Antibody Fv variants against a DUF3783 protein

The target was a DUF3783 domain-containing protein from Lachnospiraceae: MKETILLFNITDRNTKLKLERILLPLKLRIRRIPVSQYGQTLAALCGLEEPADLPSESAVTPSFSDPMMIFAGLSEMTLDRVLTGLRAQQIRIPYKAILTPTNQHWTPEECFIEIKKEHEQMHGLNQ

The starting Fv, numbered sequentially along each chain, was: VH: EVQLVESGGGLVQPGRSLRLSCTASGFVLEVYAMSWVRQAPGKGLEWVAEILNDEYDYHTEYAESVKGRFTISRDDSKSIVYLQMNSLRTEDTALYYCTRVLMFGADPGGKPLYLMNVWGKGTTVTVSS VL: DIQMTQSPSSVSASVGDRVTITCRASQSIGALLNWYQQKPGKAPKLLIYAASVLHSGVPSRFSGSGSGTDFTLTISSLQPEDFASYFCQQAYNYPLTFGGGTKVEME

Backbone model:
């Protein structure tokens, strides 16, 4: 598949500009997912399966508002450049995941819930 | 190019100490978690220790067989990971690999995916009387 | 600790053969299983992560499957460079644990 990054809830202008500085040189498919598409699976959003029909009234308010990034099919080198760039630009998006055979069947909200659990568990290790 | 180089191995008597170093080049160490994995002669792989990055306050984990005796640490400014090995035993005899660990959210139950995607060539530790 | 039981311990095979290696976890680990290849005198290399995802640069003759407790690595048509030892590794809980390895050797 084409190397793809899905972006959710990236609304801050400064963050958008910093991300563009990092991501545009890498020749990736970058998809800013509109809230109207949060009912799709991650696989559908990556073009791996057909989009589902969504309820027309479901998309006015996002089911989660925190920034999230999903990396699909990135090479080790490309992923390293993204992660290093995020740190260099001081971009704090703690909710990041790679697309897997398991999570590709999730909606963005389902994925966010699982990443948030992981993040909380990992930060709890020092308590 | 991405590379990990271990050093500090050698022949020591039981009860003595060694400090292993792992020098990273070609990538920014502070982005990643790091682990040590060992392999006794003719045996399989055994995970030894891991240290997370500053996002997780450098959290460390150890195999039960080394807990209390070994300490993993890192100096991100020098791109070096260390393994301080105290009270060495003959069963600690092995080739010690440094590994780069990529951690992402991936699967159910809030568990991160751990990938040891870069390995050094290893440094040999022999504990013999 | 999660015990990883890998079988067989060795396989004698010829170029072109289909080789299947299995790995069983002592408890469910979801899909958080990795496979590594190690040639004699060399460091391990990551082949497969998340049970079935090929790492960058790994030939398509390698495939992984399974979830829960039972996992399989398959080499669809063995090549001369595939004679090596293979290790599974659970990435679910500390301590991270490896299977005992499978040596794939020339018949």
């Amino acid at each position: 598949m084409k190397e793809t990054i899905l972006l959710f809830n990236i609304t801050d202008r400064n963050t958008k500009l910093k991300l563009e500085r990092i991501l545009l040189p890498l020749k990736l498919r970058i998809r800013r997912i509109p809230v109207s598409q949060y009912g799709q699976t991650l696989a559908a959003l990556c073009g791996l399966e057909e989009p589902a029909d969504l309820p027309s009234e479901s998309a006015v308010t996002p089911s989660f508002s925190d920034p999230m990034m999903i990396f699909a099919g990135l090479s080790e080198m490309t992923l390293d450049r993204v992660l290093t760039g995020l740190r260099a630009q001081q971009i704090r998006i703690p909710y990041k995941a790679i697309l897997t055979p398991t999570n590709q069947h999730w909606t963005p909200e389902e994925c966010f819930i699982e990443i948030k659990k992981e993040h909380e568990q990992m930060h709890g290790l020092n308590q | 190019e991405v590379q990990l180089v271990e050093s500090g191995g050698g022949l020591v008597q039981p009860g003595r100490s060694l400090r292993l170093s792992c020098t990273a080049s070609g990538f920014v160490l502070e982005v990643y978690a790091m682990s040590w994995v060992r392999q006794a002669p003719g045996k399989g792989l055994e995970w030894v220790a891991e240290i997370l990055n500053d996002e997780y306050d450098y959290h460390t984990e150890y195999a039960e067989s080394v807990k209390g005796r070994f300490t993993i640490s890192r100096d991100d400014s020098k791109s070096i990971v260390y393994l301080q090995m105290n009270s060495l035993r003959t069963e600690d005899t092995a080739l010690y690999y440094c590994t780069r660990v990529l951690m992402f959210g991936a699967d159910p139950g809030g568990k991160p995916l751990y990938l040891m995607n870069v390995w050094g060539k290893g440094t040999t530790v022999t504990v013999s009387s | 600790d999660i015990q990883m039981t890998q079988s067989p311990s060795s396989v004698s095979a010829s170029v072109g053969d289909r080789v299947t290696i299995t790995c069983r976890a002592s408890q469910s680990i979801g899909a958080l299983l990795n496979w590594y290849q190690q040639k004699p005198g060399k460091a391990p290399k990551l082949l497969i992560y998340a049970a079935s995802v090929l790492h960058s640069g790994v030939p398509s003759r390698f495939s992984g499957s399974g979830s829960g407790t039972d996992f399989t690595l398959t080499i669809s048509s063995l090549q001369p460079e595939d004679f090596a030892s293979y290790f599974c590794q659970q990435a679910y809980n500390y301590p991270l644990t490896f299977g005992g390895g499978t040596k794939v050797e020339m018949e």

All structures and outcomes here were computed predictions, untested by experiment.

Variant 1. The predicted effect on affinity of heavy-chain Y114M with light-chain S52E and S56Q was beneficial. In CDR-L2, both serines had only grazed the target, whereas the longer E52 rested on target P101, and Q56 met target S75 and hydrogen-bonded to the backbone of target E76. Heavy-chain position 114, in CDR-H3, lost a faint contact with target M122. Longer reach may have helped, though no edit was isolated here. This variant became the baseline.

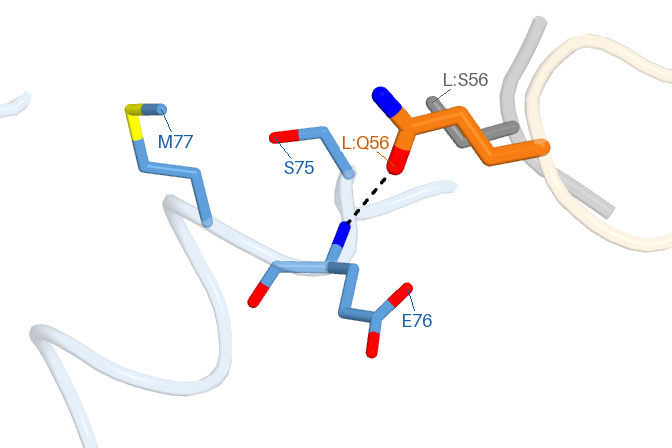
Light-chain S56Q beside target S75, E76 and M77, with the old side chain gray, the new one orange and target residues blue. Only one of the repeated predictions is pictured each time, with dashes for its possible hydrogen bonds; some don't hold up in repeat predictions, and the text doesn't count them.

Variant 2. With heavy-chain V28T and light-chain E52S, the binder was expected to bind much as before. In CDR-H1, threonine's hydroxyl replaced valine's packing against target T84 with a hydrogen bond. The restored light-chain serine scarcely reached target P101, suggesting that this contact mattered little. The baseline stood.

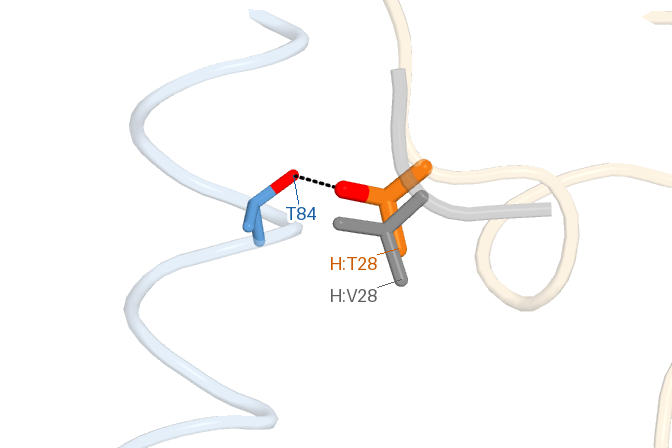
Heavy-chain V28T beside target T84.

Variant 3. Applied to the baseline, heavy-chain F27L and Y32L strongly disfavored predicted binding and were dropped. In CDR-H1, L27 moved against target D80, but L32 could not replace tyrosine's hydrogen bond to that carboxylate. The salt bridge from heavy-chain E30 to target R87 also disappeared, as did the packing of heavy-chain L102 against target L79. Depriving charged residues of polar partners was a plausible cause.

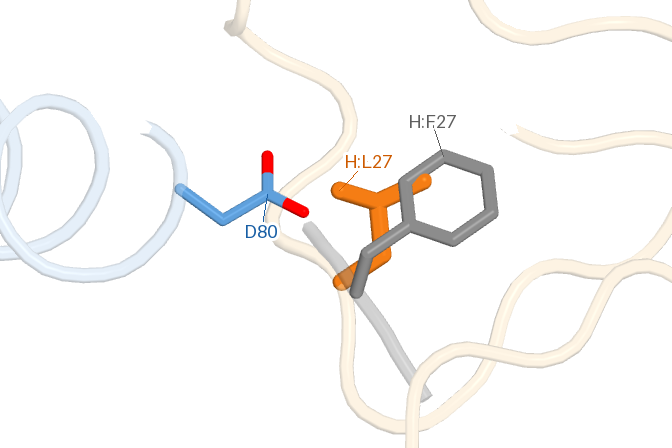
Heavy-chain F27L beside target D80.

Variant 4. On a quick pass, light-chain E52M seemed binding-neutral in the prediction. Methionine lay against target P101 as glutamate had, so the negative charge appeared unnecessary there. The baseline kept glutamate.

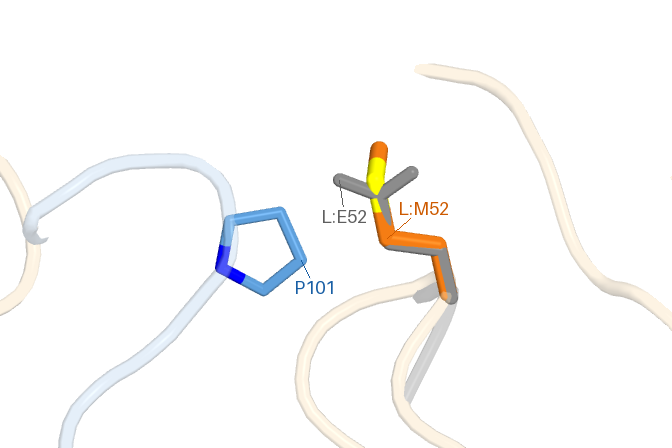
Light-chain E52M beside target P101.

Variant 5. The computed effect on affinity of heavy-chain L52I and L102V with light-chain Y49D was detrimental. In CDR-H3, the shorter V102 only brushed target L79, where leucine had packed. Light-chain framework position 49 lost its slight contact with the nonpolar target I98, while CDR-H2 position 52 stayed marginal to target M122. Poorer hydrophobic coverage may have contributed, along with two hydrogen bonds lost elsewhere. None of the edits was kept.

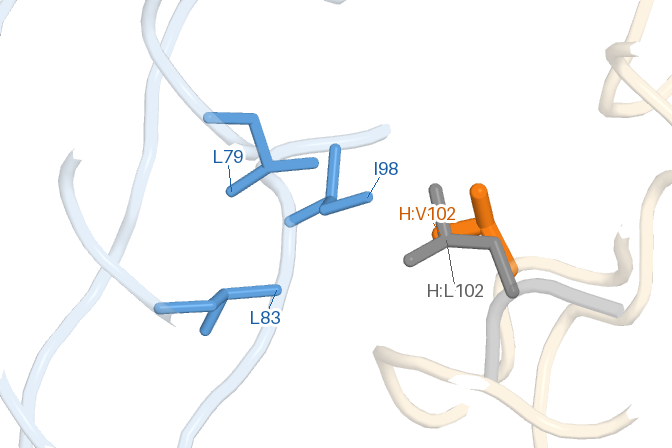
Heavy-chain L102V with target L79, L83 and I98.

Variant 6. With heavy-chain A106W, the binder was predicted to bind far less avidly. This CDR-H3 alanine had nestled against target N103 and I115 while its backbone hydrogen-bonded to target N103 and E118. Tryptophan lost all of these contacts and leaned on target T100 instead. Its bulk probably kept the loop from seating closely, and the baseline retained alanine.

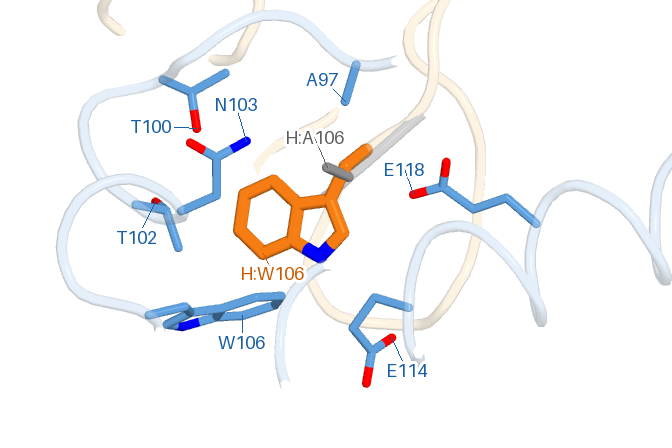
Heavy-chain A106W among target residues including T100, N103, W106 and E118.

Variant 7. Applied to the baseline, heavy-chain N53E and A106R with light-chain H55T strongly disfavored modelled binding and were discarded. Arginine kept the backbone bond to target E118 but, like tryptophan, exchanged target N103 and I115 for T100. Target E76 lost its hydrogen bonds with light-chain positions 55 and 56 and its salt bridge with heavy-chain R100. CDR-H2 position 53 lost a glancing contact with target R87. Crowding, the disrupted polar network or both could have been responsible.

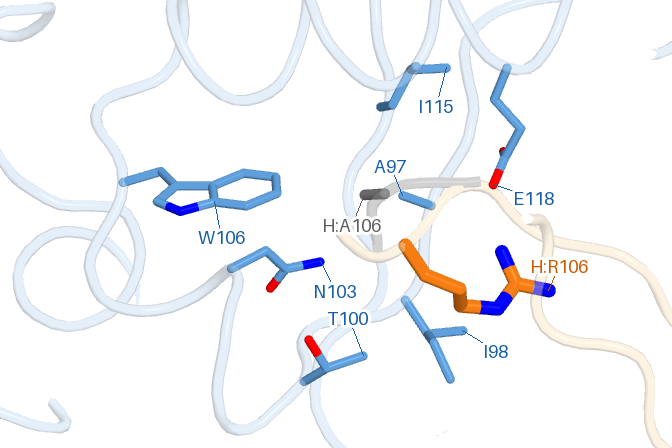
Heavy-chain A106R among target residues including T100, N103, I115 and E118.

Variant 8. At a glance, light-chain Y94W seemed neutral for predicted binding. The larger CDR-L3 ring settled against target M122 and L125, which tyrosine had only skimmed, but heavy-chain E55 lost its hydrogen bond to target H119. The extra packing brought no net gain, and the baseline stayed.

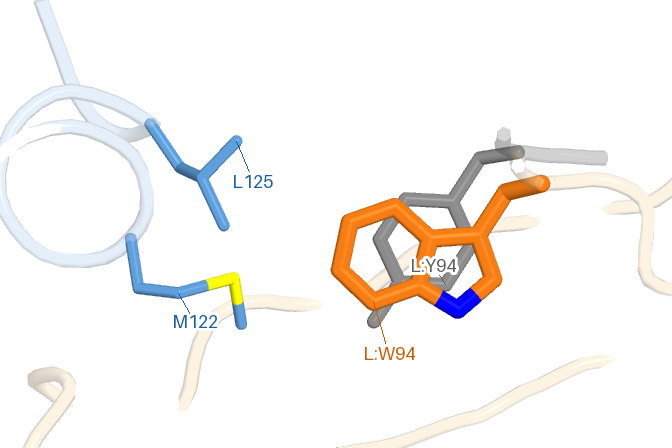
Light-chain Y94W beside target M122 and L125.

Variant 9. No real effect on affinity was expected from heavy-chain G110F. This CDR-H3 position kept its backbone hydrogen bond to target E114, and the new ring lay across target E114 and K117. Heavy-chain F104 and A106 each lost some packing, perhaps offsetting that gain. The edit was not carried forward.

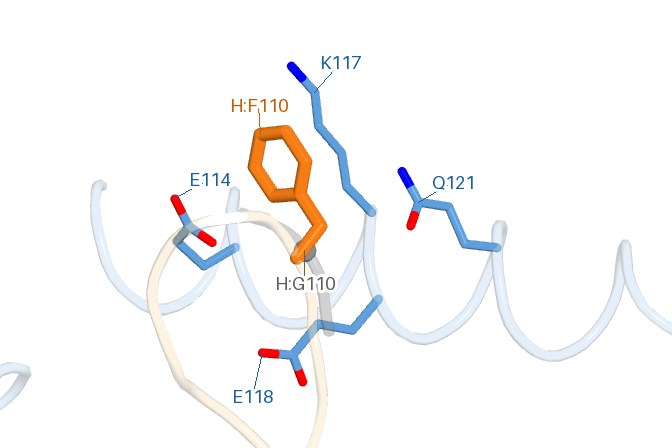
Heavy-chain G110F with target E114, K117, E118 and Q121.

Variant 10. With heavy-chain N53T, L102N and N117T, the binder was predicted to hold the target about as before. In CDR-H3, position 102 traded packing against target L79 for a hydrogen bond to target E76, while position 117 and light-chain H55 lost theirs to that glutamate. Heavy-chain T53 made no lasting contact. Gains and losses may have balanced, and the baseline was unchanged.

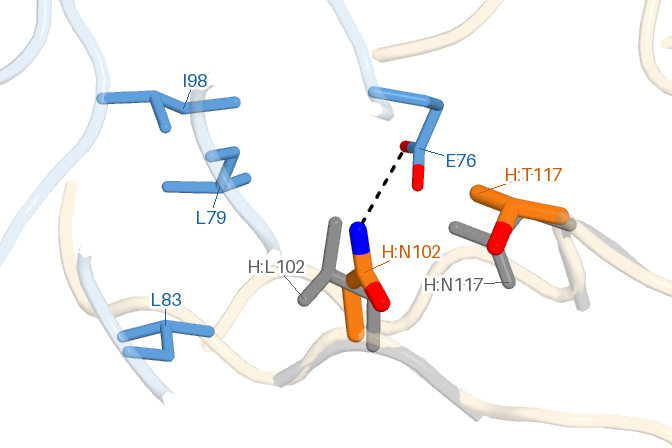
Heavy-chain L102N and N117T with target E76, L79, L83 and I98.

Variant 11. Applied to the baseline, heavy-chain F104L favored predicted binding. The smaller CDR-H3 side chain still met target F71, L79, K96 and I98, but gave up L83 and A97. Target I98 gained a backbone-to-backbone hydrogen bond with heavy-chain G105 and packing from heavy-chain L113, although some contacts elsewhere were lost. Leucine may have let the loop fit the target's strand better while still occupying the hydrophobic site. This became the baseline.

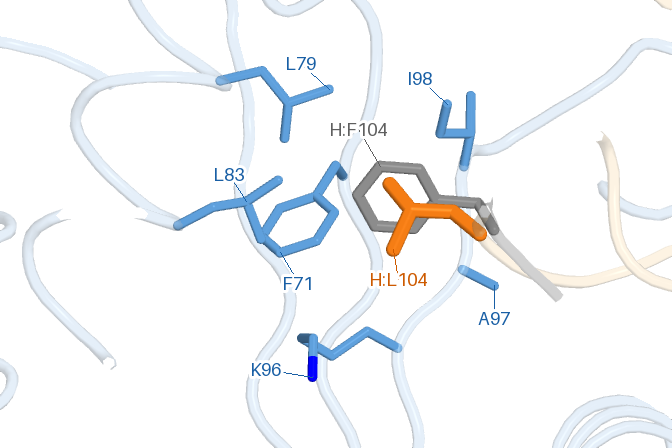
Heavy-chain F104L among target F71, L79, L83, K96, A97 and I98.

Variant 12. On a quick reading, heavy-chain M103V and D107E seemed to help computed binding. In CDR-H3, D107 had bonded to target E118 through its backbone, whereas glutamate, one carbon longer, both touched and hydrogen-bonded to target T100. Valine largely withdrew from target M122, which heavy-chain L52 now contacted. The backbones of heavy-chain G109 and G110 also gained bonds to target Q121. Neither edit could be credited alone, and both entered the baseline.

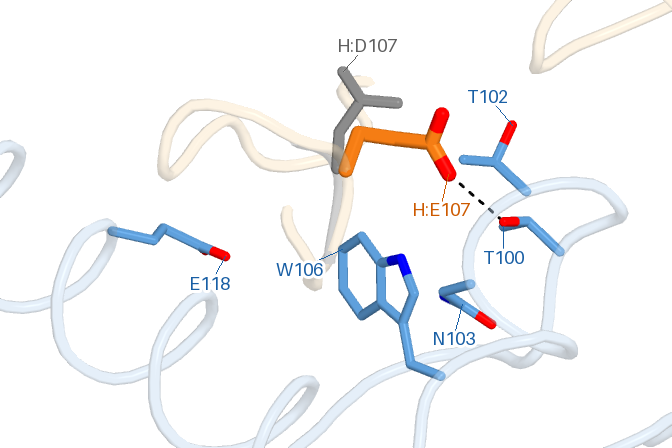
Heavy-chain D107E with target T100, T102, N103, W106 and E118.

Variant 13. The expected effect on affinity of light-chain Q56S and L96W was negligible. Serine lost the packing against target S75 but preserved the hydrogen bond to the backbone of target E76, so a small polar residue appeared sufficient here. CDR-L3 position 96 engaged the target in neither form. The baseline remained.

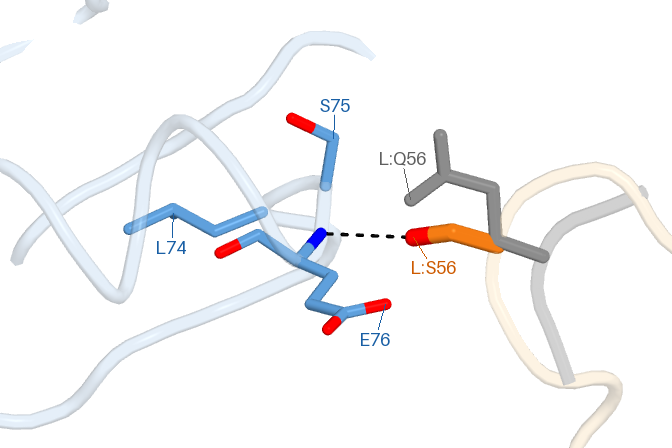
Light-chain Q56S beside target L74, S75 and E76.

Variant 14. With heavy-chain E107Q and light-chain Q56S and A91D, the binder was modelled as binding about as avidly as before. Glutamine packed less against target T100 but kept the hydrogen bond, suggesting that the charge was dispensable. Serine again bonded to the backbone of target E76, and CDR-L3 position 91 made no stable contact before or after. These edits were not adopted.

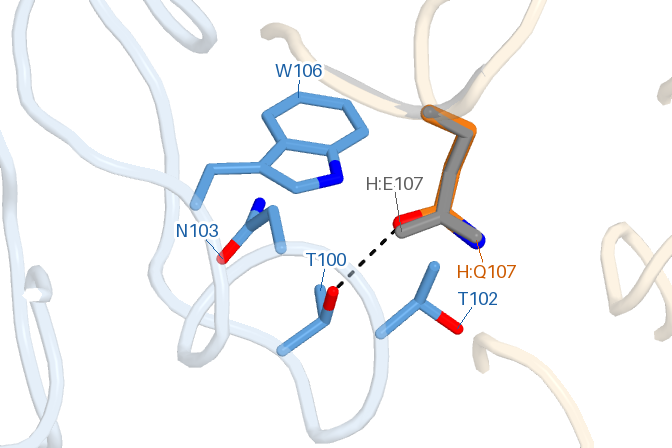
Heavy-chain E107Q with target T100, T102, N103 and W106.

Variant 15. Applied to the baseline, heavy-chain A106H and G109Q disfavored predicted binding and were set aside. Histidine made backbone bonds to target N103 and E118, but left target W106 for T100, where the other large replacements had also landed. Heavy-chain position 109 lost its backbone bonds to target E114 and Q121, and neighboring G110 lost its bond to the latter. Either added bulk or the loss of glycine's flexibility could have unsettled the loop.

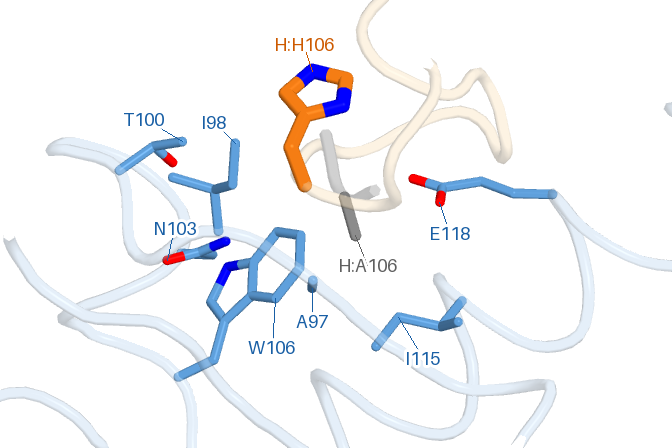
Heavy-chain A106H among target residues including T100, N103, W106 and E118.

The best design was variant 12, predicted to bind far better than the start. It carried heavy-chain M103V, F104L, D107E and Y114M, and light-chain S52E and S56Q.

Its sequence was: VH: EVQLVESGGGLVQPGRSLRLSCTASGFVLEVYAMSWVRQAPGKGLEWVAEILNDEYDYHTEYAESVKGRFTISRDDSKSIVYLQMNSLRTEDTALYYCTRVLVLGAEPGGKPLMLMNVWGKGTTVTVSS VL: DIQMTQSPSSVSASVGDRVTITCRASQSIGALLNWYQQKPGKAPKLLIYAAEVLHQGVPSRFSGSGSGTDFTLTISSLQPEDFASYFCQQAYNYPLTFGGGTKVEME

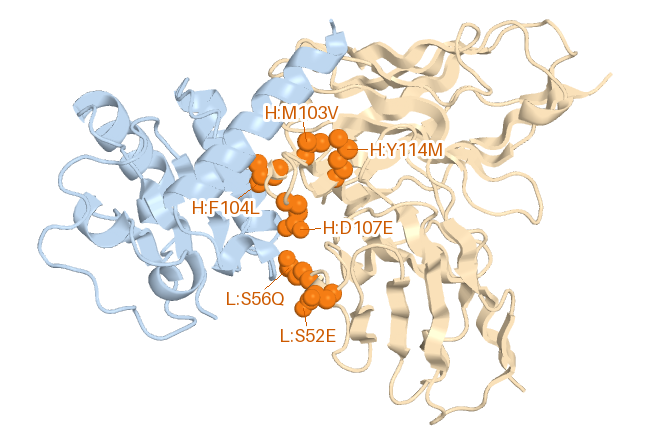
The final complex, with the target pale blue, the binder pale orange and side chains that differ from the start as orange spheres.

The predictions favored a closely seated heavy-chain CDR-H3. At position 104, leucine suited the hydrophobic site around target F71, L79 and I98 better than phenylalanine. Position 106 did best as a small alanine, and 107 accepted either glutamate or glutamine as a partner for target T100. Backbone bonds to target E114 and Q121 came from glycines at 109 and 110, although 110 had tolerated phenylalanine in an earlier baseline.

Around that loop, the favored designs gave the target's charges polar partners: heavy-chain Y32 for target D80, acidic heavy-chain E30 and D54 for target R87, and heavy-chain R100 with light-chain H55 and a polar light-chain residue 56 for target E76. Heavy-chain Y56 and H59 laid their rings against the target helix spanning M122 to N126.

The clearest thing to avoid was bulk at heavy-chain 106. Variants that replaced heavy-chain Y32 or G109, or light-chain Y49 or H55, also fared worse, though always alongside other edits. Larger rings at heavy-chain 110 and light-chain 94 added local contact without improving predicted binding.